The target is an archaeal PaREP1/PaREP8 family protein from Thermoproteaceae: MDIKYSREELALFASGYGVVTAIRQLAKTMASPAKCGVYISAVDMYRIAERLGIAAMPRNDRQWFFEEVMKTAFDAEKLPQLLAELRQLVKSRLEELSALTRQYPRSGRFLEWSLNRGQELLRRIDDVERAYMRFLSYKAKL

The starting design is a 93-residue minibinder: MSEEELKKEYKELLKDFEDKELAEDFLQIMLKLAQMFAKDDDDDDDDDAMELFFKLMRIFLKHFIKDSKKKRKIFDKLVELFKEFFKDLKKKK

The two are predicted to dock like this:
């Protein structure tokens, strides 16, 4: 079934290292609209954190703030709920862009780059969720 | 800067552009995006919000203006116009 991991490797996976690494990568991508094709504000993330009861203070470094909110959600065992809220937000932004491509078909093609990058952002959110499921699996082996 | 003033400056910048309907559609897309980004009442770095506008402007101009000097002049002016317009949208909330 599985490649057998050493005790040191299992302890690392159970520590949440993979989840924190995936969170950092997602936060970096999300904080750059020129990379992810959509704009997600610090207020967007603050509102999600507020709905989930996660203590968060928006600050002028959006990448740092996104990372801190997700790490806090991970520590509070609310990461799946946070990722679901982020997924819905990204889908909403993509539908707004898709509606513009239908309304303005002559220039709508210039939004395809944003639509493609936003779909990739959805896959990066899925990457964090998979890292979390691996974490839970390894944690259960203790 | 009003939306009418923005439209006027935009038409002058792209007066030699052959496909006027395509340029008008792009303007309408950018105006809608500016309105969408401005409706959040926060003090986030407006430069981060404008990164997407700048990327889309480059994609648009790259396809239709081959002279790199002319392209840079138009890009710089469009950046200034939309920054000013975006600031005014944020004040009106």
């Amino acid at each position: 079934m599985d490649i057998k991991y050493s005790r040191e490797e299992l302890a690392l996976f159970a520590s949440g290292y993979g989840v924190v690494t995936a969170i950092r990568q997602l936060a970096k991508t999300m904080a750059s609209p020129a990379k992810c094709g959509v704009y997600i504000s610090a207020v967007d993330m603050y509102r999600i954190a507020e709905r989930l009861g996660i203590a968060a203070m928006p600050r002028n470094d959006r990448q740092w703030f996104f990372e801190e909110v997700m790490k806090t959600a991970f520590d509070a065992e609310k990461l799946p709920q946070l990722l679901a809220e982020l997924r819905q937000l990204v889908k909403s932004r993509l539908e707004e862009l898709s509606a513009l491509t239908r309304q303005y078909p002559r220039s709508g093609r210039f939004l395809e780059w944003s639509l493609n990058r936003g779909q990739e952002l959805l896959r990066r959110i899925d990457d964090v969720e998979r890292a979390y499921m691996r974490f839970l699996s390894y944690k259960a082996k203790l | 800067m009003s939306e009418e003033e923005l439209k006027k400056e935009y038409k002058e910048l792209l007066k030699d552009f052959e496909d006027k309907e395509l340029a008008e559609d792009f303007l309408q897309i950018m105006l809608k995006l500016a309105q969408m980004f401005a409706k959040d009442d926060d003090d986030d770095d407006d430069d981060d919000a404008m990164e997407l506008f700048f990327k889309l402007m480059r994609i648009f101009l790259k396809h239709f203006i081959k002279d790199s000097k002319k392209k840079r002049k138009i890009f710089d002016k469009l950046v200034e116009l939309f920054k000013e317009f975006f600031k005014d949208l944020k004040k009106k909330k």

At one end of the site, target L100, Y104, F110, L111 and W113 form a hydrophobic surface beside a loop carrying R106 and S107. The binder covers this with its second and third helices. At the other end, an acidic stretch of the binder meets target Y39, S41, A42 and R62. Nothing here is measured; all structures and outcomes are computed predictions. Every change is made to the binder, on the running best.

Status of E21R: predicted affinity is about that of the starting design. In the second helix, binder E21 forms a salt bridge with target R106. The arginine still lies against R106 despite their like charges, which suggests that this salt bridge contributes little.

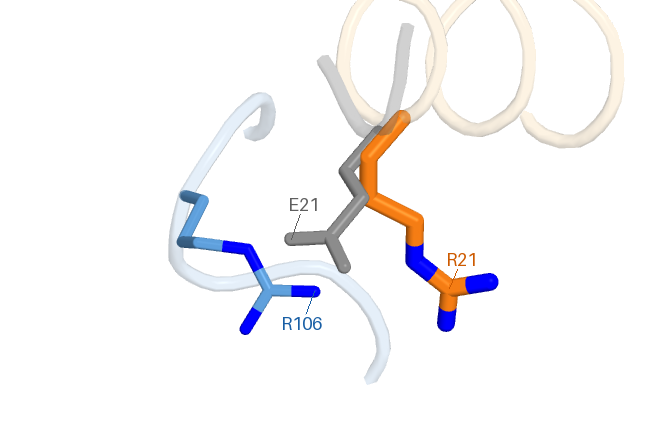
E21R beside target R106, with the old side chain in gray, the new one in orange and the target in blue. Each close-up shows one of several predicted models, with close polar atoms joined by dashes; the description keeps to bonds found in a majority of the models.

F26Y may leave the binder about as potent as the running best. Binder F26, in the second helix, hydrogen bonds through its backbone to target S107, whereas the tyrosine rests against S107 and F110. The added hydroxyl seems tolerated, but the change is not kept.

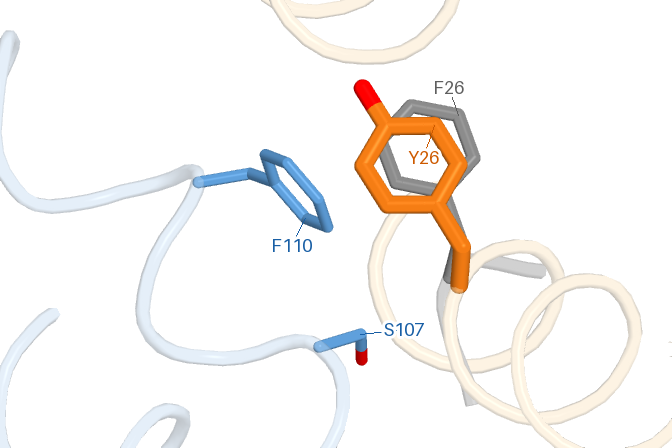
F26Y with target S107 and F110.

The verdict on K39L with L56F is greatly reduced predicted binding. Beforehand, binder K39 in the second helix grazes target E96, and binder L56 in the third sits against target L111. The variant cannot be placed reliably, so there are no new contacts to read, and neither change can be blamed alone.

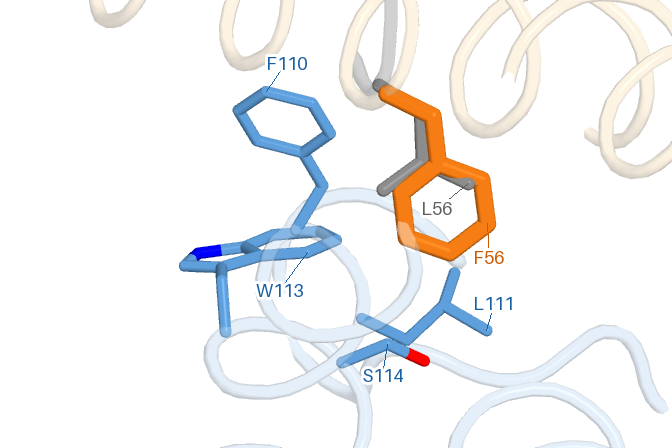
L56F with target F110, L111, W113 and S114.

According to the structural model, D45E increases binding. At the start of the third helix, binder D45 hardly reaches target Y39. Glutamate, one methylene longer, hydrogen bonds to target Y39 and the A42 backbone, and lies against A42 and R62. The extra reach probably helps, and farther away binder F26, I29 and M30 settle onto target F110. This design becomes the running best.

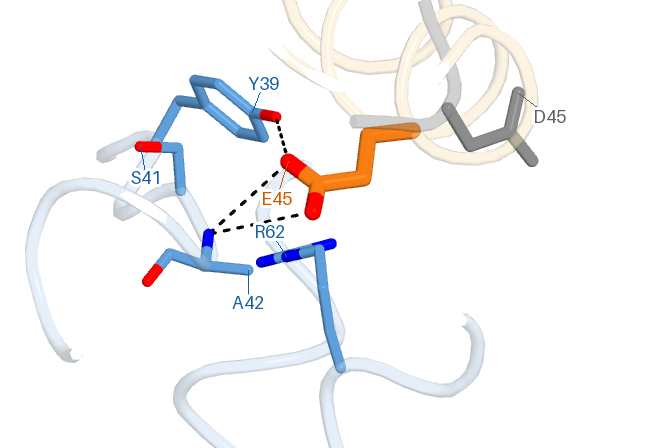
D45E with target Y39, S41, A42 and R62.

With E45Q and F64M tried together, binding holds steady, per the model. The glutamine trades hydrogen bonds to target Y39 and A42 for one to R62, hinting that length matters more than charge here. Binder F64, in the third helix, only brushes target R106, and the methionine finds no lasting partner. Neither change is kept.

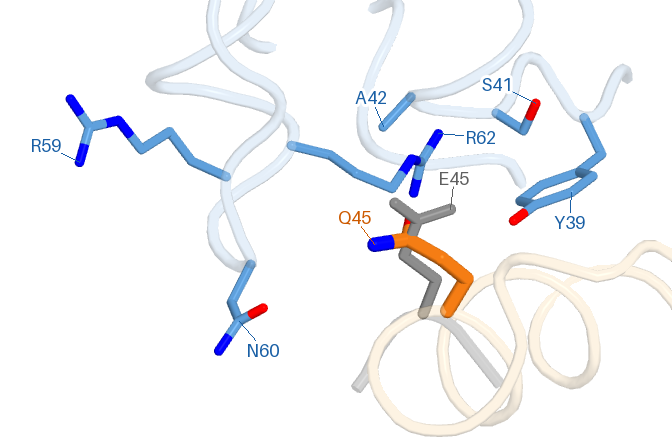
E45Q with target Y39, S41, A42, R59, N60 and R62.

Status of L22V with D25E: predicted affinity improves over the running best. Both sit in the second helix, facing the target loop. The smaller valine keeps leucine's contact with target S107 and lets go of R106. The glutamate still touches target Y104 and S107, and adds hydrogen bonds to the S107 side chain and backbone. Those bonds could explain the gain, though neither change is tested alone. Both are carried forward alongside D45E.

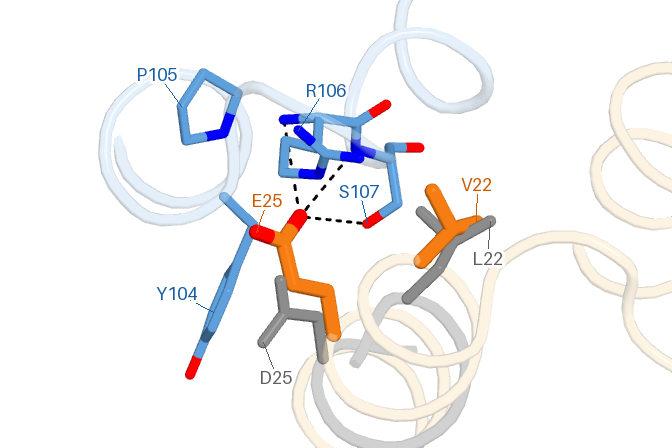
D25E and L22V with target Y104, P105, R106 and S107.

K32N may render the binder about equally potent. Binder K32, in the second helix, lies along target L100 and hydrogen bonds to Q103 and Y104. The shorter asparagine keeps only the L100 contact, so the two bonds appear dispensable. The running best retains lysine.

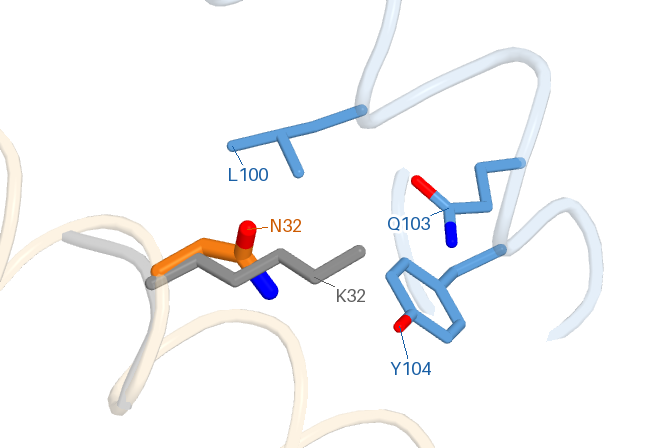
K32N with target L100, Q103 and Y104.

The verdict on K32N with D40Y is essentially unchanged predicted binding. The asparagine behaves as before. Binder D40, in the loop between the second and third helices, hydrogen bonds to target S41 but sits near the like charge of target D44. Tyrosine instead leans on target Y39 and R93 and hydrogen bonds to E96. The trade looks even, and neither change is kept.

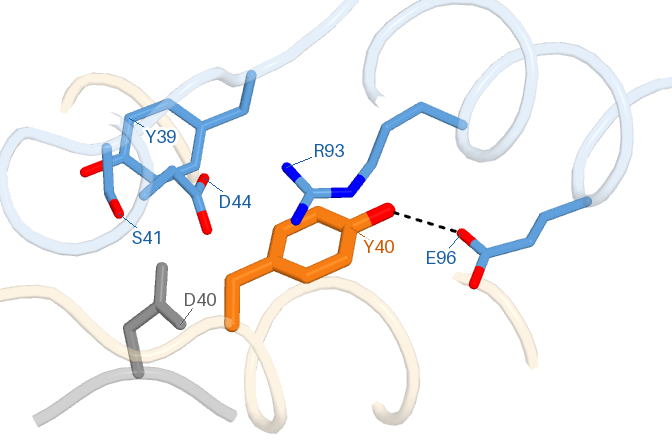
D40Y with target Y39, S41, D44, R93 and E96.

According to the structural model, E21G with K32N sharply decreases binding. The salt bridge to target R106 disappears, and neither new residue holds a contact. Since K32N alone is tolerated, suspicion falls on the glycine, by itself or in combination. Lost charge is an unlikely cause, given E21R. More plausibly, glycine loosens the helix or removes packing that both long side chains supply.

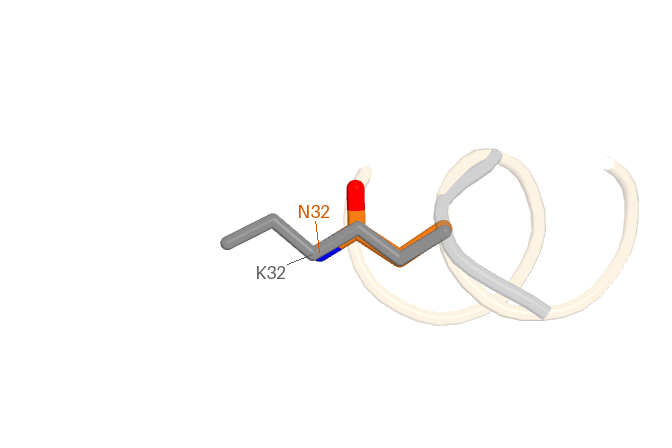
K32N, with the old binder laid onto the new pose and no target residue close enough to draw.

When Q28M is tried, modelled binding stays level. Glutamine and methionine both rest on target Y104 from the second helix, so this contact seems indifferent to polarity. Glutamine stays.

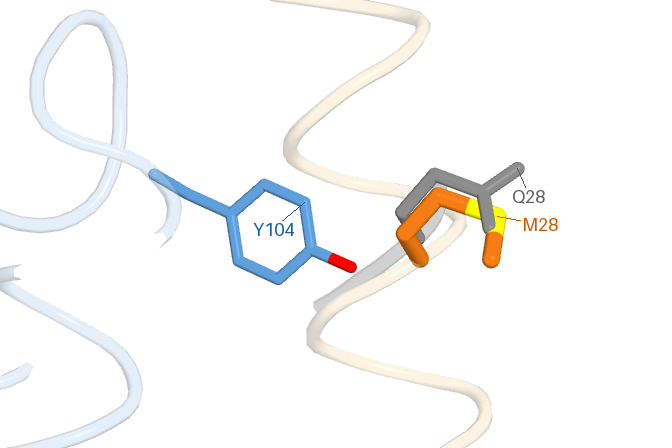
Q28M with target Y104.

Status of D40Y with D46L: predicted affinity is retained. The tyrosine again exchanges target S41 for Y39, R93 and E96. Binder position 46, early in the third helix, has no stable target contact as either aspartate or leucine. Neither change is adopted.

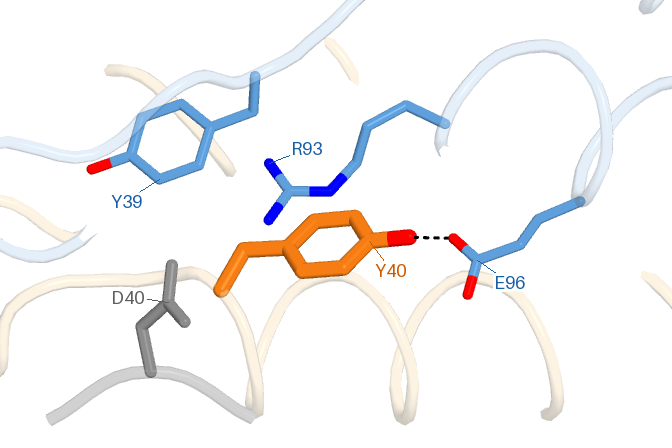
D40Y with target Y39, R93 and E96, the old binder laid onto the new pose.

H63S may leave potency about where it is. Binder H63, in the third helix, touches target R109 and F110, and the small serine holds on to neither. Several other binder residues surround F110, which may make the histidine redundant. The running best stands.

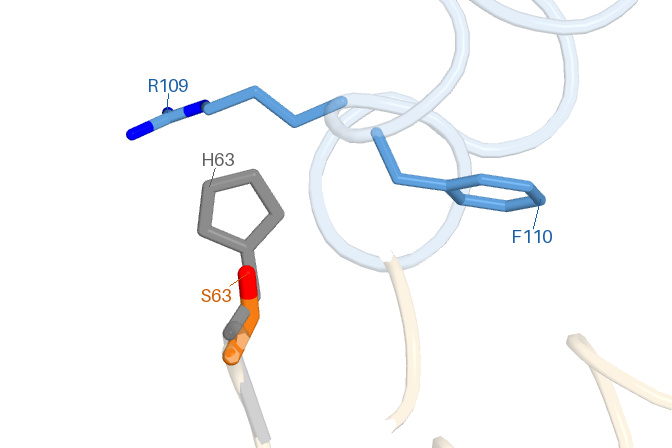
H63S with target R109 and F110.

The verdict on I29L is reduced predicted binding. Binder I29, in the middle of the second helix, sits on target Y104 and F110. Leucine touches these plus L100, S107 and L111, while binder H63 loses target F110 and binder F64 loses target S107. Moving the side-chain branch may disturb how the two helices sit, so touching more residues need not mean fitting better. Isoleucine stays.

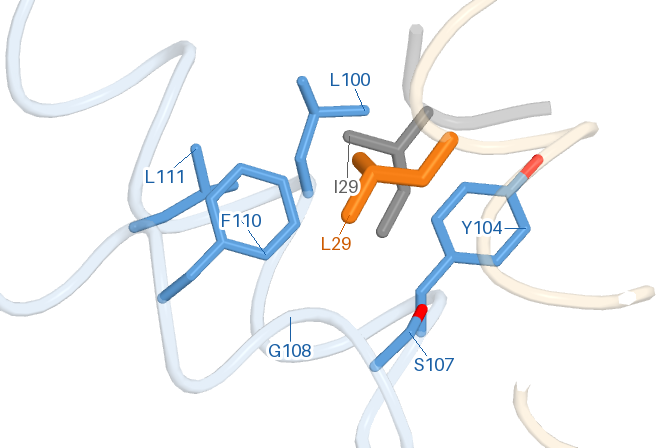
I29L with target L100, Y104, S107, G108, F110 and L111.

According to the structural model, D44W leaves binding about the same. Binder D44, in the loop, only skims target N60, while tryptophan spreads over target A42, P58, D61 and R62. Binder E45 loses its packing against target R62, perhaps offsetting the new contacts. The change is set aside.

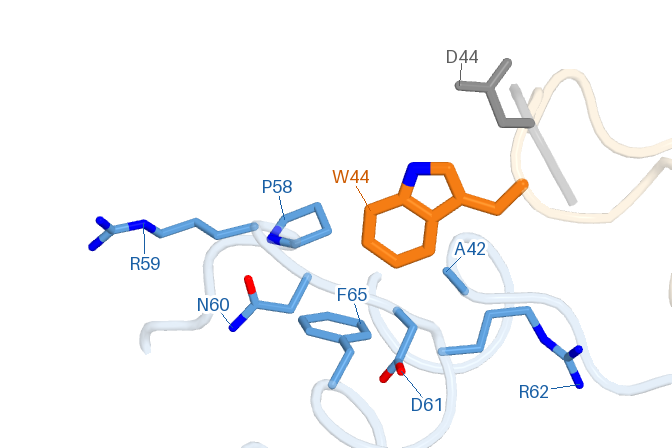
D44W with target A42, P58, R59, N60, D61, R62 and F65.

With E25F tried, binding drops steeply, per the model. Binder E25 hydrogen bonds to the side chain and backbone of target S107, which phenylalanine cannot do. The variant has no dependable placement on the target, so we can only infer that a bulky nonpolar ring suits this loop poorly.

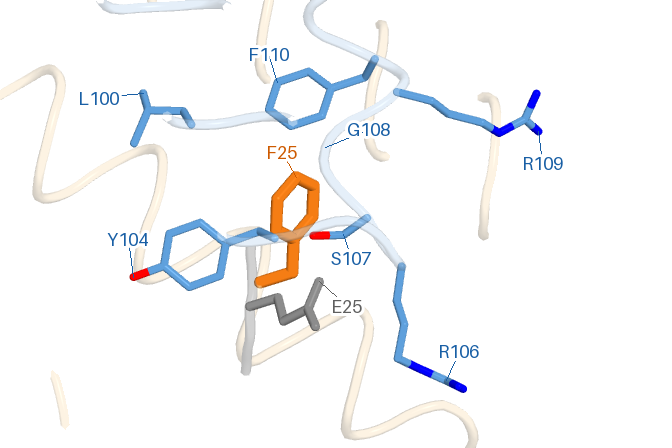
E25F laid onto the earlier design's pose, with target L100, Y104, R106, S107, G108, R109 and F110.

Status of L56A: predicted affinity is greatly diminished. Binder L56 nestles among target F110, L111 and W113, whereas alanine reaches only F110. Trimming the side chain probably leaves a gap in the hydrophobic center of the interface.

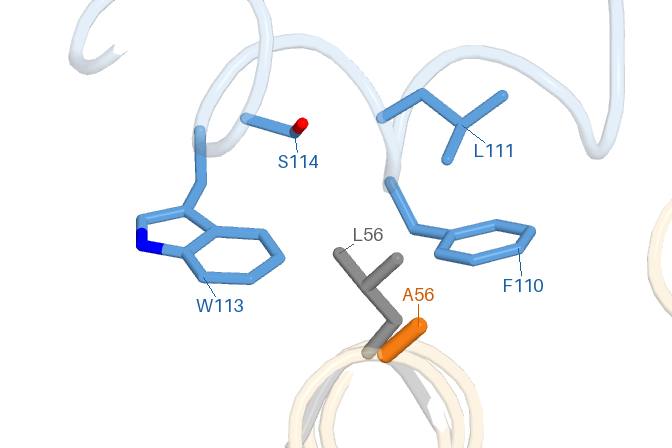
L56A with target F110, L111, W113 and S114.

K55R may render the binder about as potent as the running best. In the third helix, both side chains lie against target A34 and W113, though arginine lacks lysine's hydrogen bond to the A34 backbone. Either long, positive residue seems adequate, and lysine is retained.

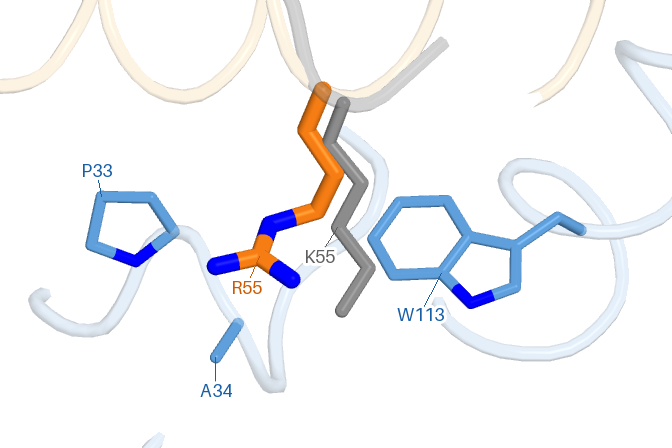
K55R with target P33, A34 and W113.

The verdict on L56A with H63D is much weaker predicted binding. Binder D63 gives up histidine's contact with target F110 and forms a salt bridge with R109, while binder A56 keeps none of leucine's hydrophobic contacts. L56A alone is similarly damaging, so it is the likely cause, and the new charge pair does not rescue it.

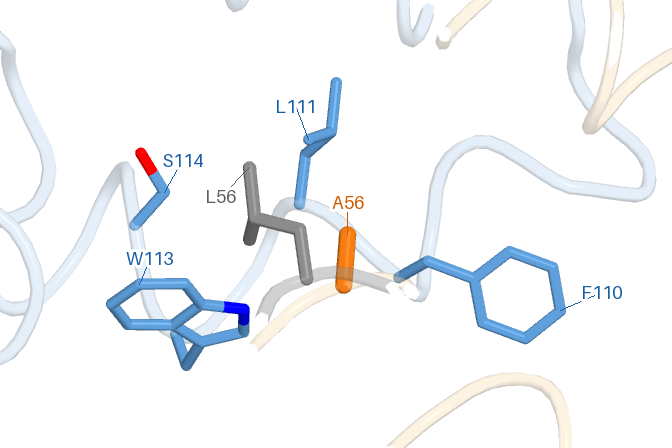
L56A beside target F110, L111, W113 and S114.

According to the structural model, A49Y leaves binding largely unaffected. Both residues contact target Y39 from the third helix. The ring finds no additional partner, and binder L56 slips off target W113. The change is not kept.

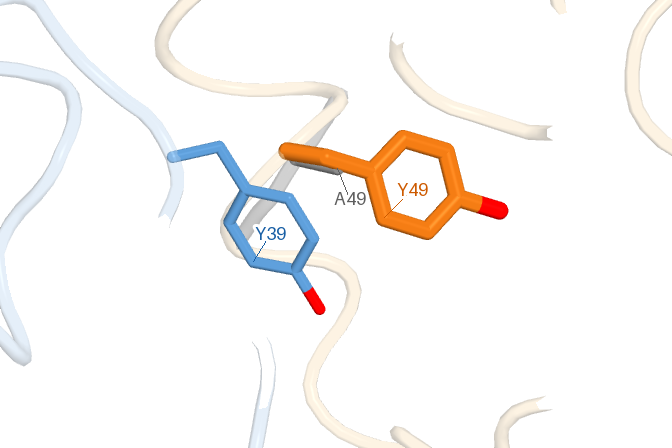
A49Y with target Y39.

The best design overall, predicted to bind better than the start, carries L22V, D25E and D45E: MSEEELKKEYKELLKDFEDKEVAEEFLQIMLKLAQMFAKDDDDDEDDDAMELFFKLMRIFLKHFIKDSKKKRKIFDKLVELFKEFFKDLKKKK

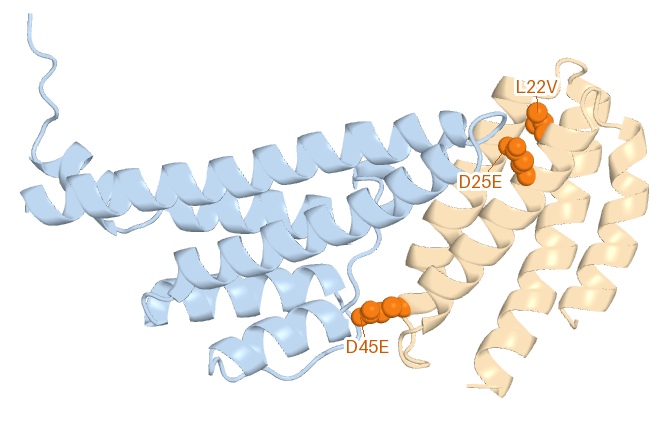
The final complex, with the target in pale blue, the binder in pale orange and the side chains that differ from the start as orange spheres.

The predictions favor a closely fitted hydrophobic center with polar side chains long enough to reach their partners on either side. In the center, they favor leucine at binder position 56, against target F110, L111 and W113, and isoleucine at 29, against target Y104 and F110. Binder F26, M30, I59 and F60 complete the packing around target F110. On the flanks, they favor glutamate at binder position 25, introduced with valine at 22, to hydrogen bond with target S107, and glutamate at 45 to reach target A42 and R62, where glutamine may also serve.

Binder positions 28, 32, 40, 44, 49, 55 and 63 accept the replacements tried without predicted gain, so added bulk or new contacts there promise little. The predictions argue against alanine at 56, phenylalanine at 25 and, less strongly, leucine at 29. They also disfavor E21G with K32N, where the glycine is the likelier problem, and K39L with L56F, where the responsibility remains unresolved.